Engineer: The target is a response regulator from Sphingomonas.

Target sequence: MDDGAGQRGLSESGRILIVEDDYFIAHDLANGFEKAGIRIIGPVPSLSQALAILEQHRIDGAVLDINLDGEKVYEVADALMARGVPVVFVTGYERPSIPSRYDGVPLCLKPIEVSRVIEALGRPE

Starting binder: REFIKRFMRIVLAELEPSDEETINWHIQQGLKKFGLTKEELREILKEVAEELGLDFEEYEKRIEKAQ

Predicted complex (target, then binder):
């Protein structure tokens, strides 16, 4: 079940955390994930709420808006990566400055294509 | 209305009542961003709770406290 159920595995017991403070963007992401059969938790608008979710719930992936709170979004990313949780960054900026330790983390520009985000999170490569 | 209900169902499907801060944020956003009255939001969340098998009483007080 675990190995052979890549997309199913995320849906079955796994959940994607969405960190986004724009309620309509958060809704569009959550809606897109749900239509694809992906369970989500949140969305949450802040790093403090994201960290609280990590204390209370197991998650299998996260979508982080890097424009949310500058350096504090990287605290959440570090915590997720330490737990082996896949991360995708989302940005509305043309020239985001991202520390090199995140070179392996996919980056998606707004407006977001949910299928691209799901693909980036679910790829077992 | 259906738009908001679907979103609230997605949100509440995975949260626990102890996720107070996040639940409160979603309630406030429903009132502020979507212009719902407290009565409208109460009806929506009652329907969602019934569909998900949740205890609506856990959420009712949060609606009353919202501004």
């Amino acid at each position: 079940m675990d190995d052979g159920a890549g997309q199913r595995g995320l849906s079955e017991s796994g959940r994607i955390l969405i960190v986004e403070d724009d309620y309509f963007i958060a809704h569009d992401l959550a809606n897109g994930f749900e239509k694809a059969g992906i369970r989500i938790i949140g969305p949450v608008p802040s790093l403090s709420q994201a960290l609280a979710i990590l204390e209370q719930h197991r998650i299998d992936g996260a979508v982080l808006d890097i424009n949310l709170d500058g350096e504090k979004v990287y605290e959440v990313a570090d915590a997720l990566m330490a737990r082996g949780v896949p991360v995708v960054f989302v940005t509305g900026y043309e020239r985001p400055s991202i520390p090199s330790r995140y070179d392996g983390v996919p980056l998606c520009l707004k407006p977001i294509e949910v299928s691209r985000v799901i693909e980036a999170l679910g790829r077992p490569e | 209305r259906e738009f908001i209900k679907r979103f609230m169902r997605i949100v509440l499907a995975e949260l626990e009542p102890s996720d107070e801060e996040t639940i409160n944020w979603h309630i406030q956003q429903g009132l502020k961003k979507f212009g719902l009255t407290k009565e409208e939001l109460r009806e929506i969340l009652k329907e969602v709770a019934e569909e998900l098998g949740l205890d609506f009483e856990e959420y009712e007080k949060r609606i009353e406290k919202a501004q």

Analyst: All structures and binding outcomes here are computed, and none has been checked by experiment.

Engineer: What does Arg1Met/Val11Ile/Asp19Tyr do to the starting binder?

Analyst: Predicted binding is improved, and this becomes the running best. In the binder's loop, Tyr19 keeps the aspartate's hydrogen bond to target His57, and its ring also reaches target Ala52 and Ile53. Covering that nonpolar patch plausibly helps, though the mutation isn't isolated. Binder Ile11 only grazes the target, and position 1 makes no lasting contact.

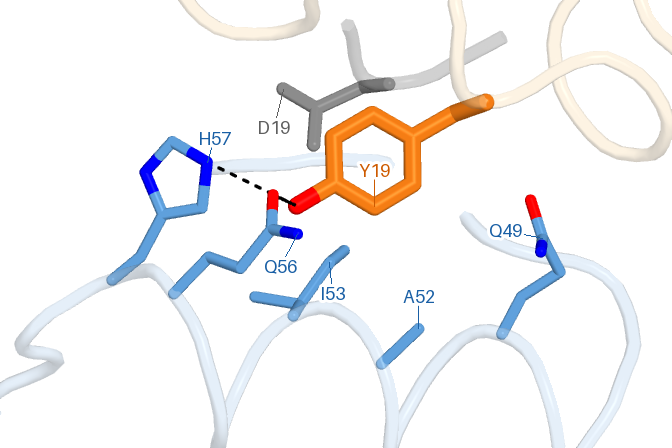
Asp19Tyr near target Ala52, Ile53 and His57, with the old side chain gray, the new one orange and target residues blue. Dashes in these pictures mark polar contacts in a single prediction; only those that persist from model to model count as bonds in the text.

Engineer: How about Arg6Glu/Leu15Arg/Tyr19Asn/Phe34Leu?

Analyst: It scores far below the running best. No reliable binding mode emerges, so explanations rest on the old contacts. Binder Arg6 pairs with target Glu34, which glutamate could repel. Binder Leu15 lies against target Ile41 and Ile53, an unpromising place for a charge, and positions 19 and 34 both lose contacting rings.

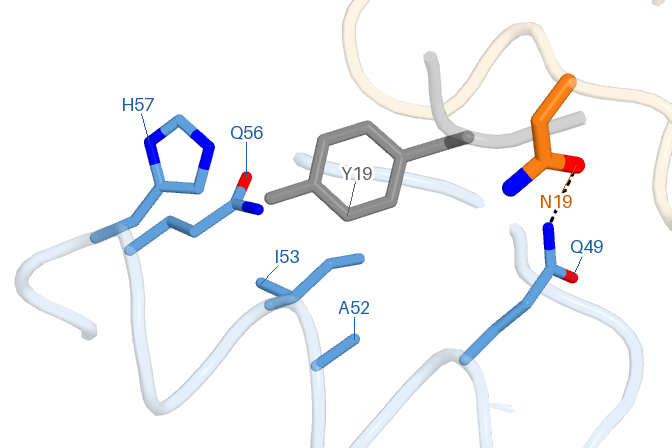
Tyr19Asn beside target Ala52, Ile53 and His57.

Engineer: And Glu14Ile/Gln29Val/Lys33Glu/Phe34Tyr?

Analyst: That is predicted to be severely damaging, and the binder's placement is uncertain. Isoleucine cannot form Glu14's salt bridges to target Arg15 and Arg39. The other mutations, in helix 2, all alter residues touching target Tyr23, so either region could be responsible.

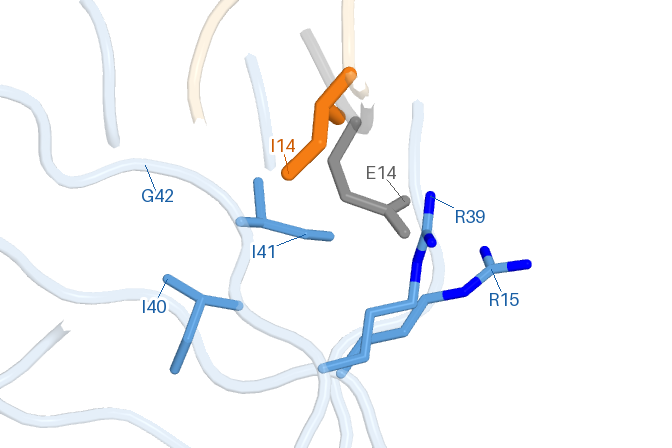
Glu14Ile near target Arg15, Arg39 and Ile41.

Engineer: What happens with Phe3His/Met8Tyr/Glu14Asn?

Analyst: It is predicted to bind better and becomes the running best. Along helix 1, His3 gains a backbone hydrogen bond with target Asn31, and Tyr8 bonds to target Tyr23, which methionine only brushed. Asn14 trades the salt bridges for a hydrogen bond to the backbone of target Ile40. Those bridges appear dispensable here, though no single mutation can take the credit.

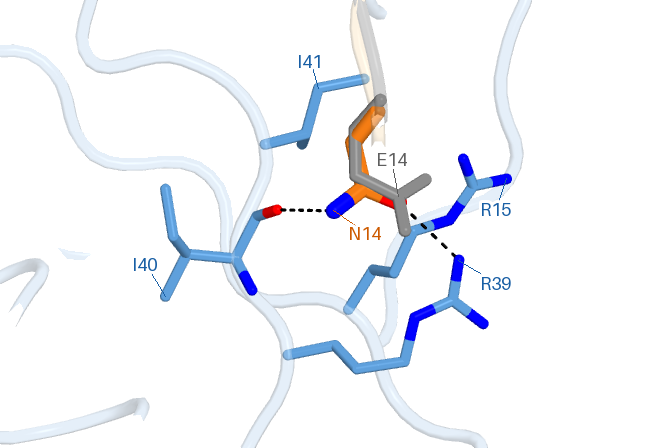
Glu14Asn with target Arg15, Arg39 and Ile40.

Engineer: What about Leu15Gly/Tyr19Asn/Thr22Met?

Analyst: Predicted binding is greatly reduced. Gly15 gives up contact with target Ile41, and Asn19 leaves target Ala52, Ile53 and His57. Met22 rests against target Val44 and Gln49 without threonine's hydrogen bonds to the latter. Binder His26 also loses hydrogen bonds, suggesting that the disturbance spreads along helix 2.

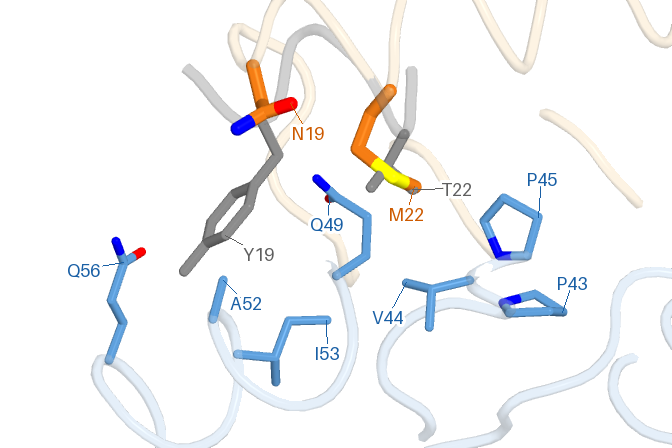
Thr22Met and Tyr19Asn near target Val44, Gln49 and Ile53.

Engineer: How does Ile11Leu/Leu15Met/Glu21Asn/Gln29Arg fare?

Analyst: It is predicted to bind much worse, with no trustworthy bound structure. Shortening binder Glu21 might break its hydrogen bond to target Gln49, and Arg29 would bring a charge beside target Tyr23. The old contacts don't single out a cause.

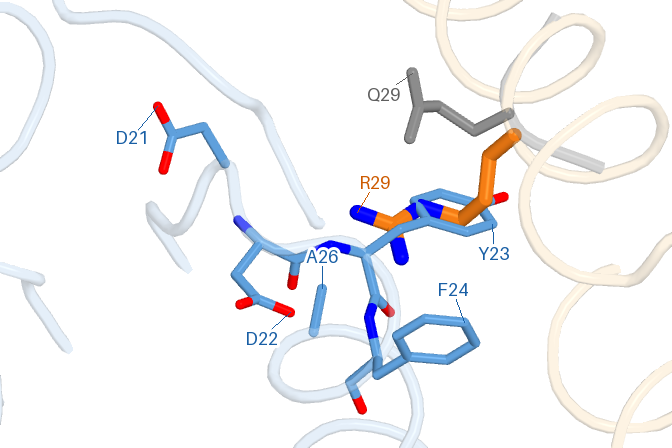
Gln29Arg, overlaid on the earlier design's pose, near target Asp22, Tyr23 and Phe24.

Engineer: And Leu15Ile/Glu16Ser/Tyr19His?

Analyst: Predicted binding is essentially unchanged, so the running best stays. Ile15 still touches target Ile41 and adds Gly42 and Ile53. Positions 16 and 19 lose their hydrogen bonds to target His57, but His19 covers target Ala52 and Ile53 and bonds to Gln56. The loop seems to tolerate changes that preserve its packing.

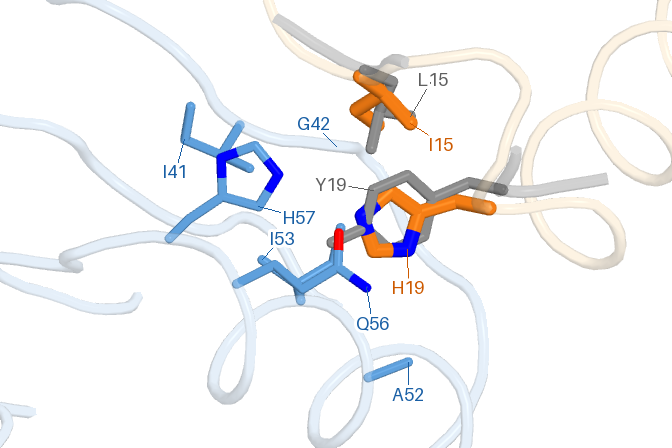
Tyr19His and Leu15Ile with target Ile41, Ile53 and Gln56.

Engineer: What does Ile4Ala/Arg6Asp/Thr22Gly/Phe34Thr give?

Analyst: A variant predicted to be very harmful. Asp6 loses the salt bridge to target Glu34, Gly22 keeps only a backbone bond with target Gln49, and Thr34 touches target Tyr23 but no longer Phe24 or His27. Ala4 gives up a faint contact. Binder Phe7 also loses much of its packing, so these smaller side chains probably loosen both helices' fit.

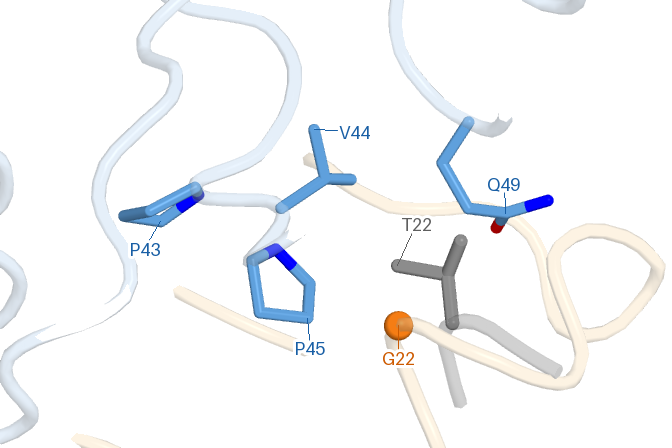
Thr22Gly beside target Val44, Pro45 and Gln49.

Engineer: How about Asn14His/Thr22Tyr/Lys33Tyr?

Analyst: It scores far below the running best. His14 keeps the bond to target Ile40, and Tyr33 retains lysine's contacts with target Tyr23 and Phe24. Position 22 changes most, leaving target Gln49 for Gly42 and Val44. That makes it a suspect, although binder Tyr8, Ile10 and Glu16 lose contacts too.

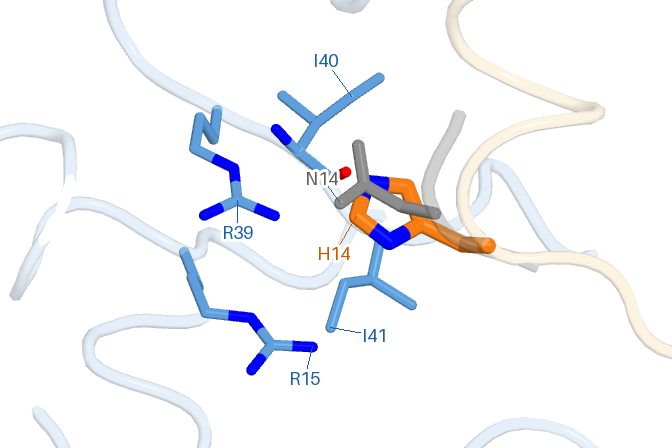
Asn14His near target Ile40 and Ile41.

Engineer: And Phe7Tyr/Glu21Asn/Trp25Phe?

Analyst: Predicted binding is sharply reduced, with no dependable placement. Binder Phe7 sits among target Tyr23, Ala26, His27, Ala30 and Pro43, where an added hydroxyl may be hard to bury. Binder Trp25 spans target Asp21, Tyr23 and Pro45, which a smaller ring may not manage. Asn21 might also fall short of target Gln49.

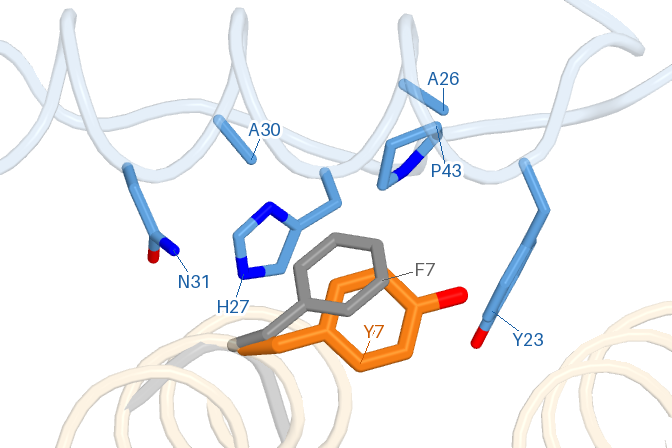
Phe7Tyr, overlaid on the earlier design's pose, among target Tyr23, His27 and Ala30.

Engineer: What about Gln29Arg/Lys33Pro/Phe34Trp?

Analyst: It is predicted to be highly damaging, and the bound geometry is unresolved. All three original residues touch target Tyr23. Proline lacks the backbone hydrogen a helix uses, so it may distort this end of helix 2, while tryptophan could crowd target Phe24 and His27.

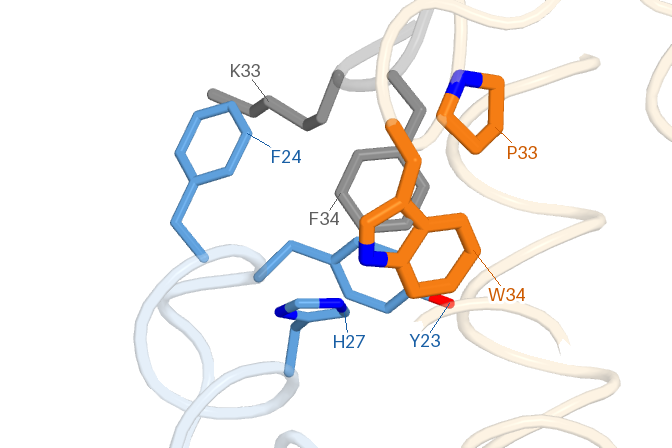
Phe34Trp and Lys33Pro, overlaid on the earlier design's pose, by target Tyr23, Phe24 and His27.

Engineer: What comes of Tyr8Arg/Ile11Val/Tyr19Asp/Glu57Ser?

Analyst: The variant is predicted to bind far worse and can't be placed with confidence. It restores the starting residues at 11 and 19, removing the ring over target Ala52 and Ile53, and replaces the tyrosine bonded to target Tyr23. Binder Glu57, in helix 4, has no stable target contact to lose.

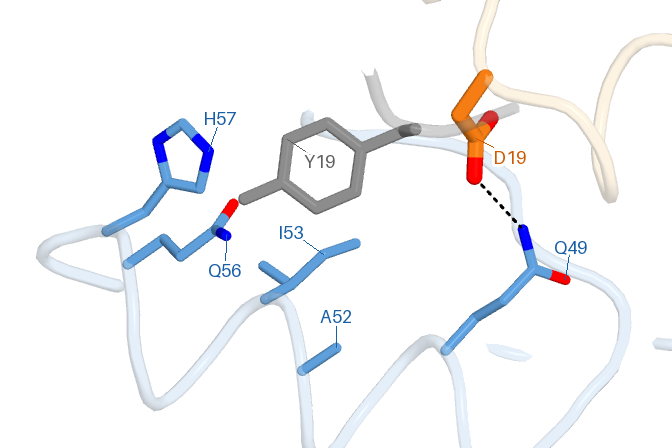
Tyr19Asp near target Ala52, Ile53 and His57.

Engineer: And Arg6Glu/Ile11Thr/Asn14Arg?

Analyst: This scores below the running best. Glu6 turns the salt bridge with target Glu34 into a meeting of negative charges. Arg14 keeps the bond to target Ile40 but approaches the positive target Arg39. Repulsion at either site is a reasonable explanation. Thr11, like isoleucine, makes only glancing contact.

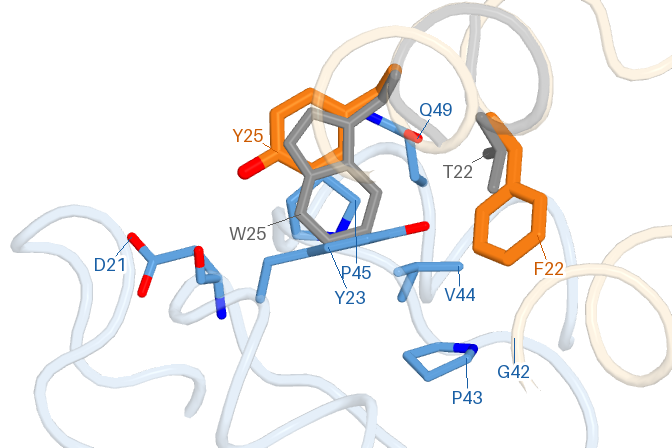
Engineer: Before going on, what about Leu15Tyr/Thr22Phe/Trp25Tyr, which comes just ahead of that variant on the same running best?

Analyst: Predicted binding is greatly reduced, without a credible bound arrangement. Phe22 cannot make threonine's side-chain bond to target Gln49, Tyr15 adds bulk by target Ile41, and Tyr25 offers a smaller ring to target Tyr23 and Pro45. Any of these could contribute.

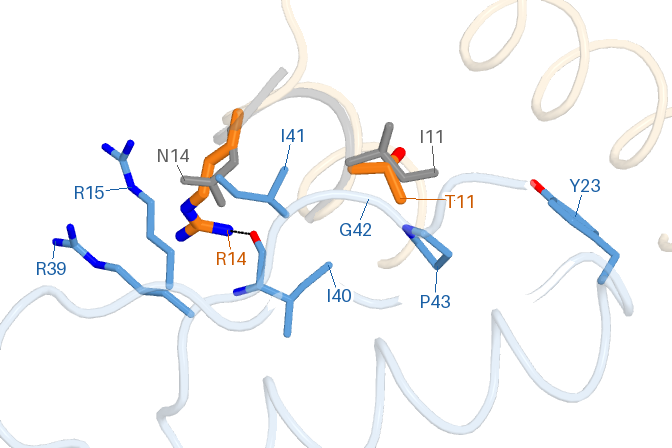
Asn14Arg and Ile11Thr near target Arg39, Ile40 and Pro43.

Engineer: How does Arg6Tyr/Phe7Tyr/Trp25Phe do?

Analyst: It scores far below the running best, and its position on the target is unclear. Tyr6 cannot form the salt bridge to target Glu34. Phe7Tyr and Trp25Phe again accompany a large drop, which casts suspicion on the pair without separating them.

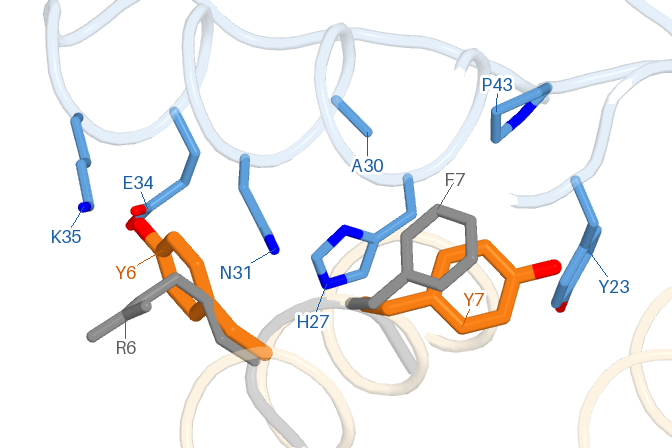
Phe7Tyr and Arg6Tyr, overlaid on the earlier design's pose, near target His27, Ala30 and Glu34.

Engineer: What about Ile10Thr/Ile11Val/Glu16Leu/Tyr19Phe?

Analyst: That is predicted to be very harmful. Thr10 gains a hydrogen bond to target Glu34 but leaves Ala30 and Asn31, and Val11 only skims target Gly42. Phe19 keeps the ring's packing, yet neither it nor Leu16 bonds to target His57. Losing those bonds is tolerated in the His19 variant, so thinner helix 1 packing may matter more, although His19 has a replacement bond.

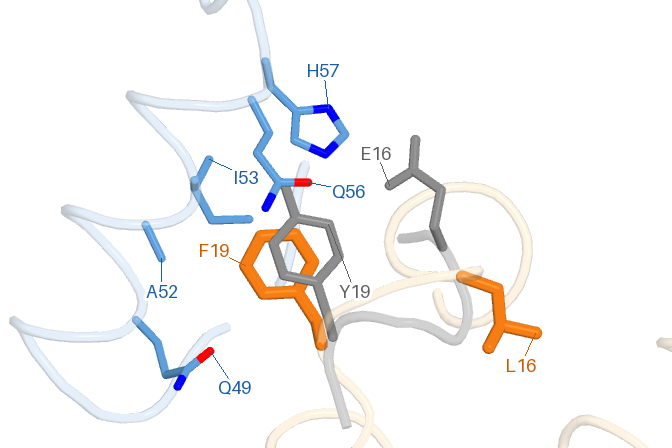
Tyr19Phe and Glu16Leu beside target Ile53, Gln56 and His57.

Engineer: And Thr22Glu/Gln29Trp/Gly30Ile?

Analyst: It is predicted to bind much worse, with no reliable complex to inspect. Glu22 would put a longer, charged side chain where threonine bonds to target Gln49. Binder Gln29 and Gly30 lie by target Tyr23, so enlarging both may crowd that ring.

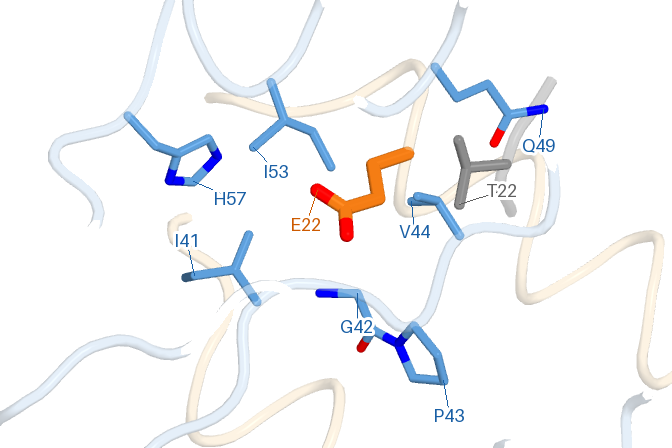
Thr22Glu near target Val44, Gln49 and Ile53.

Engineer: What happens with Glu2Lys/Ser18Asn/Asn24Asp/Lys33Phe?

Analyst: It is predicted to be advantageous and becomes the running best. Phe33 keeps lysine's contacts with target Tyr23 and Phe24 and adds His27, plausibly a better match for that cluster of rings. The other mutations make no lasting target contact but could act indirectly. Binder Glu21, Thr22 and Trp25 gain contacts, while Phe7 loses some and Tyr8 drops its bond to target Tyr23.

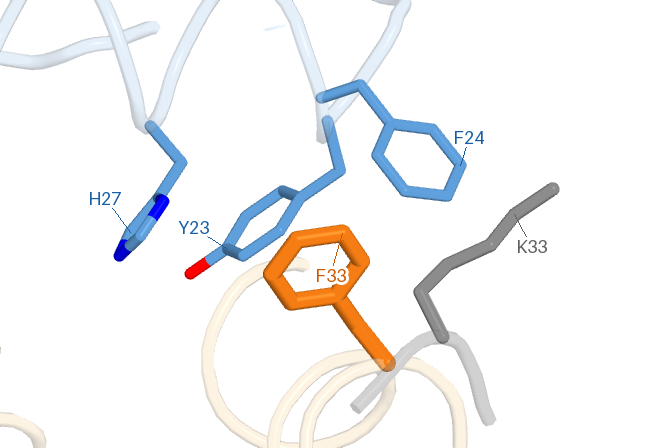
Lys33Phe with target Tyr23, Phe24 and His27.

Engineer: Which design is best overall?

Analyst: That one, which scores far above the start. It combines Arg1Met/Val11Ile/Asp19Tyr, Phe3His/Met8Tyr/Glu14Asn and Glu2Lys/Ser18Asn/Asn24Asp/Lys33Phe.

Final binder: MKHIKRFYRIILANLEPNYEETIDWHIQQGLKFFGLTKEELREILKEVAEELGLDFEEYEKRIEKAQ

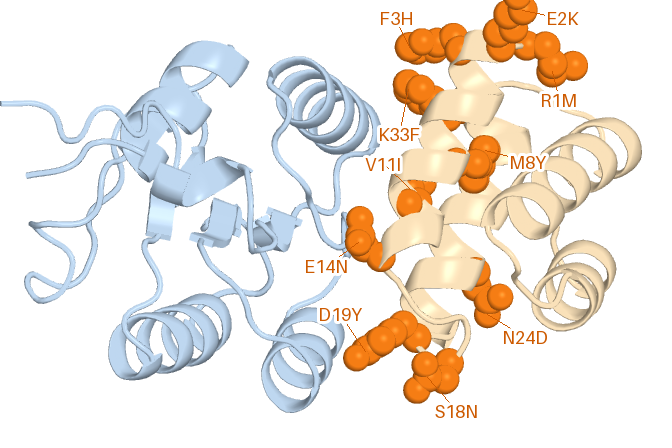
The final complex, with the target pale blue, the binder pale orange and side chains that differ from the start as orange spheres.

Engineer: So what does this target want from a binder?

Analyst: The predictions favor aromatic packing around target Tyr23, Phe24 and His27, supplied by binder Phe7, Trp25, Phe33 and Phe34. They also favor nonpolar side chains at binder positions 10 and 15, against target Ile40 and Ile53, and a hydrogen-bonding ring at 19 over target Ala52 and Ile53. Compact polar residues complete the fit: binder Asn14 bonds to the backbone of target Ile40, Thr22 to target Gln49, and His26 to target Tyr23 and the Pro43 backbone.

They disfavor like charges facing target Glu34 or Arg39, losing the ring at binder position 19, replacing Phe7, Thr22 or Trp25, and proline in helix 2. Because every variant combines mutations, each of these preferences remains an inference.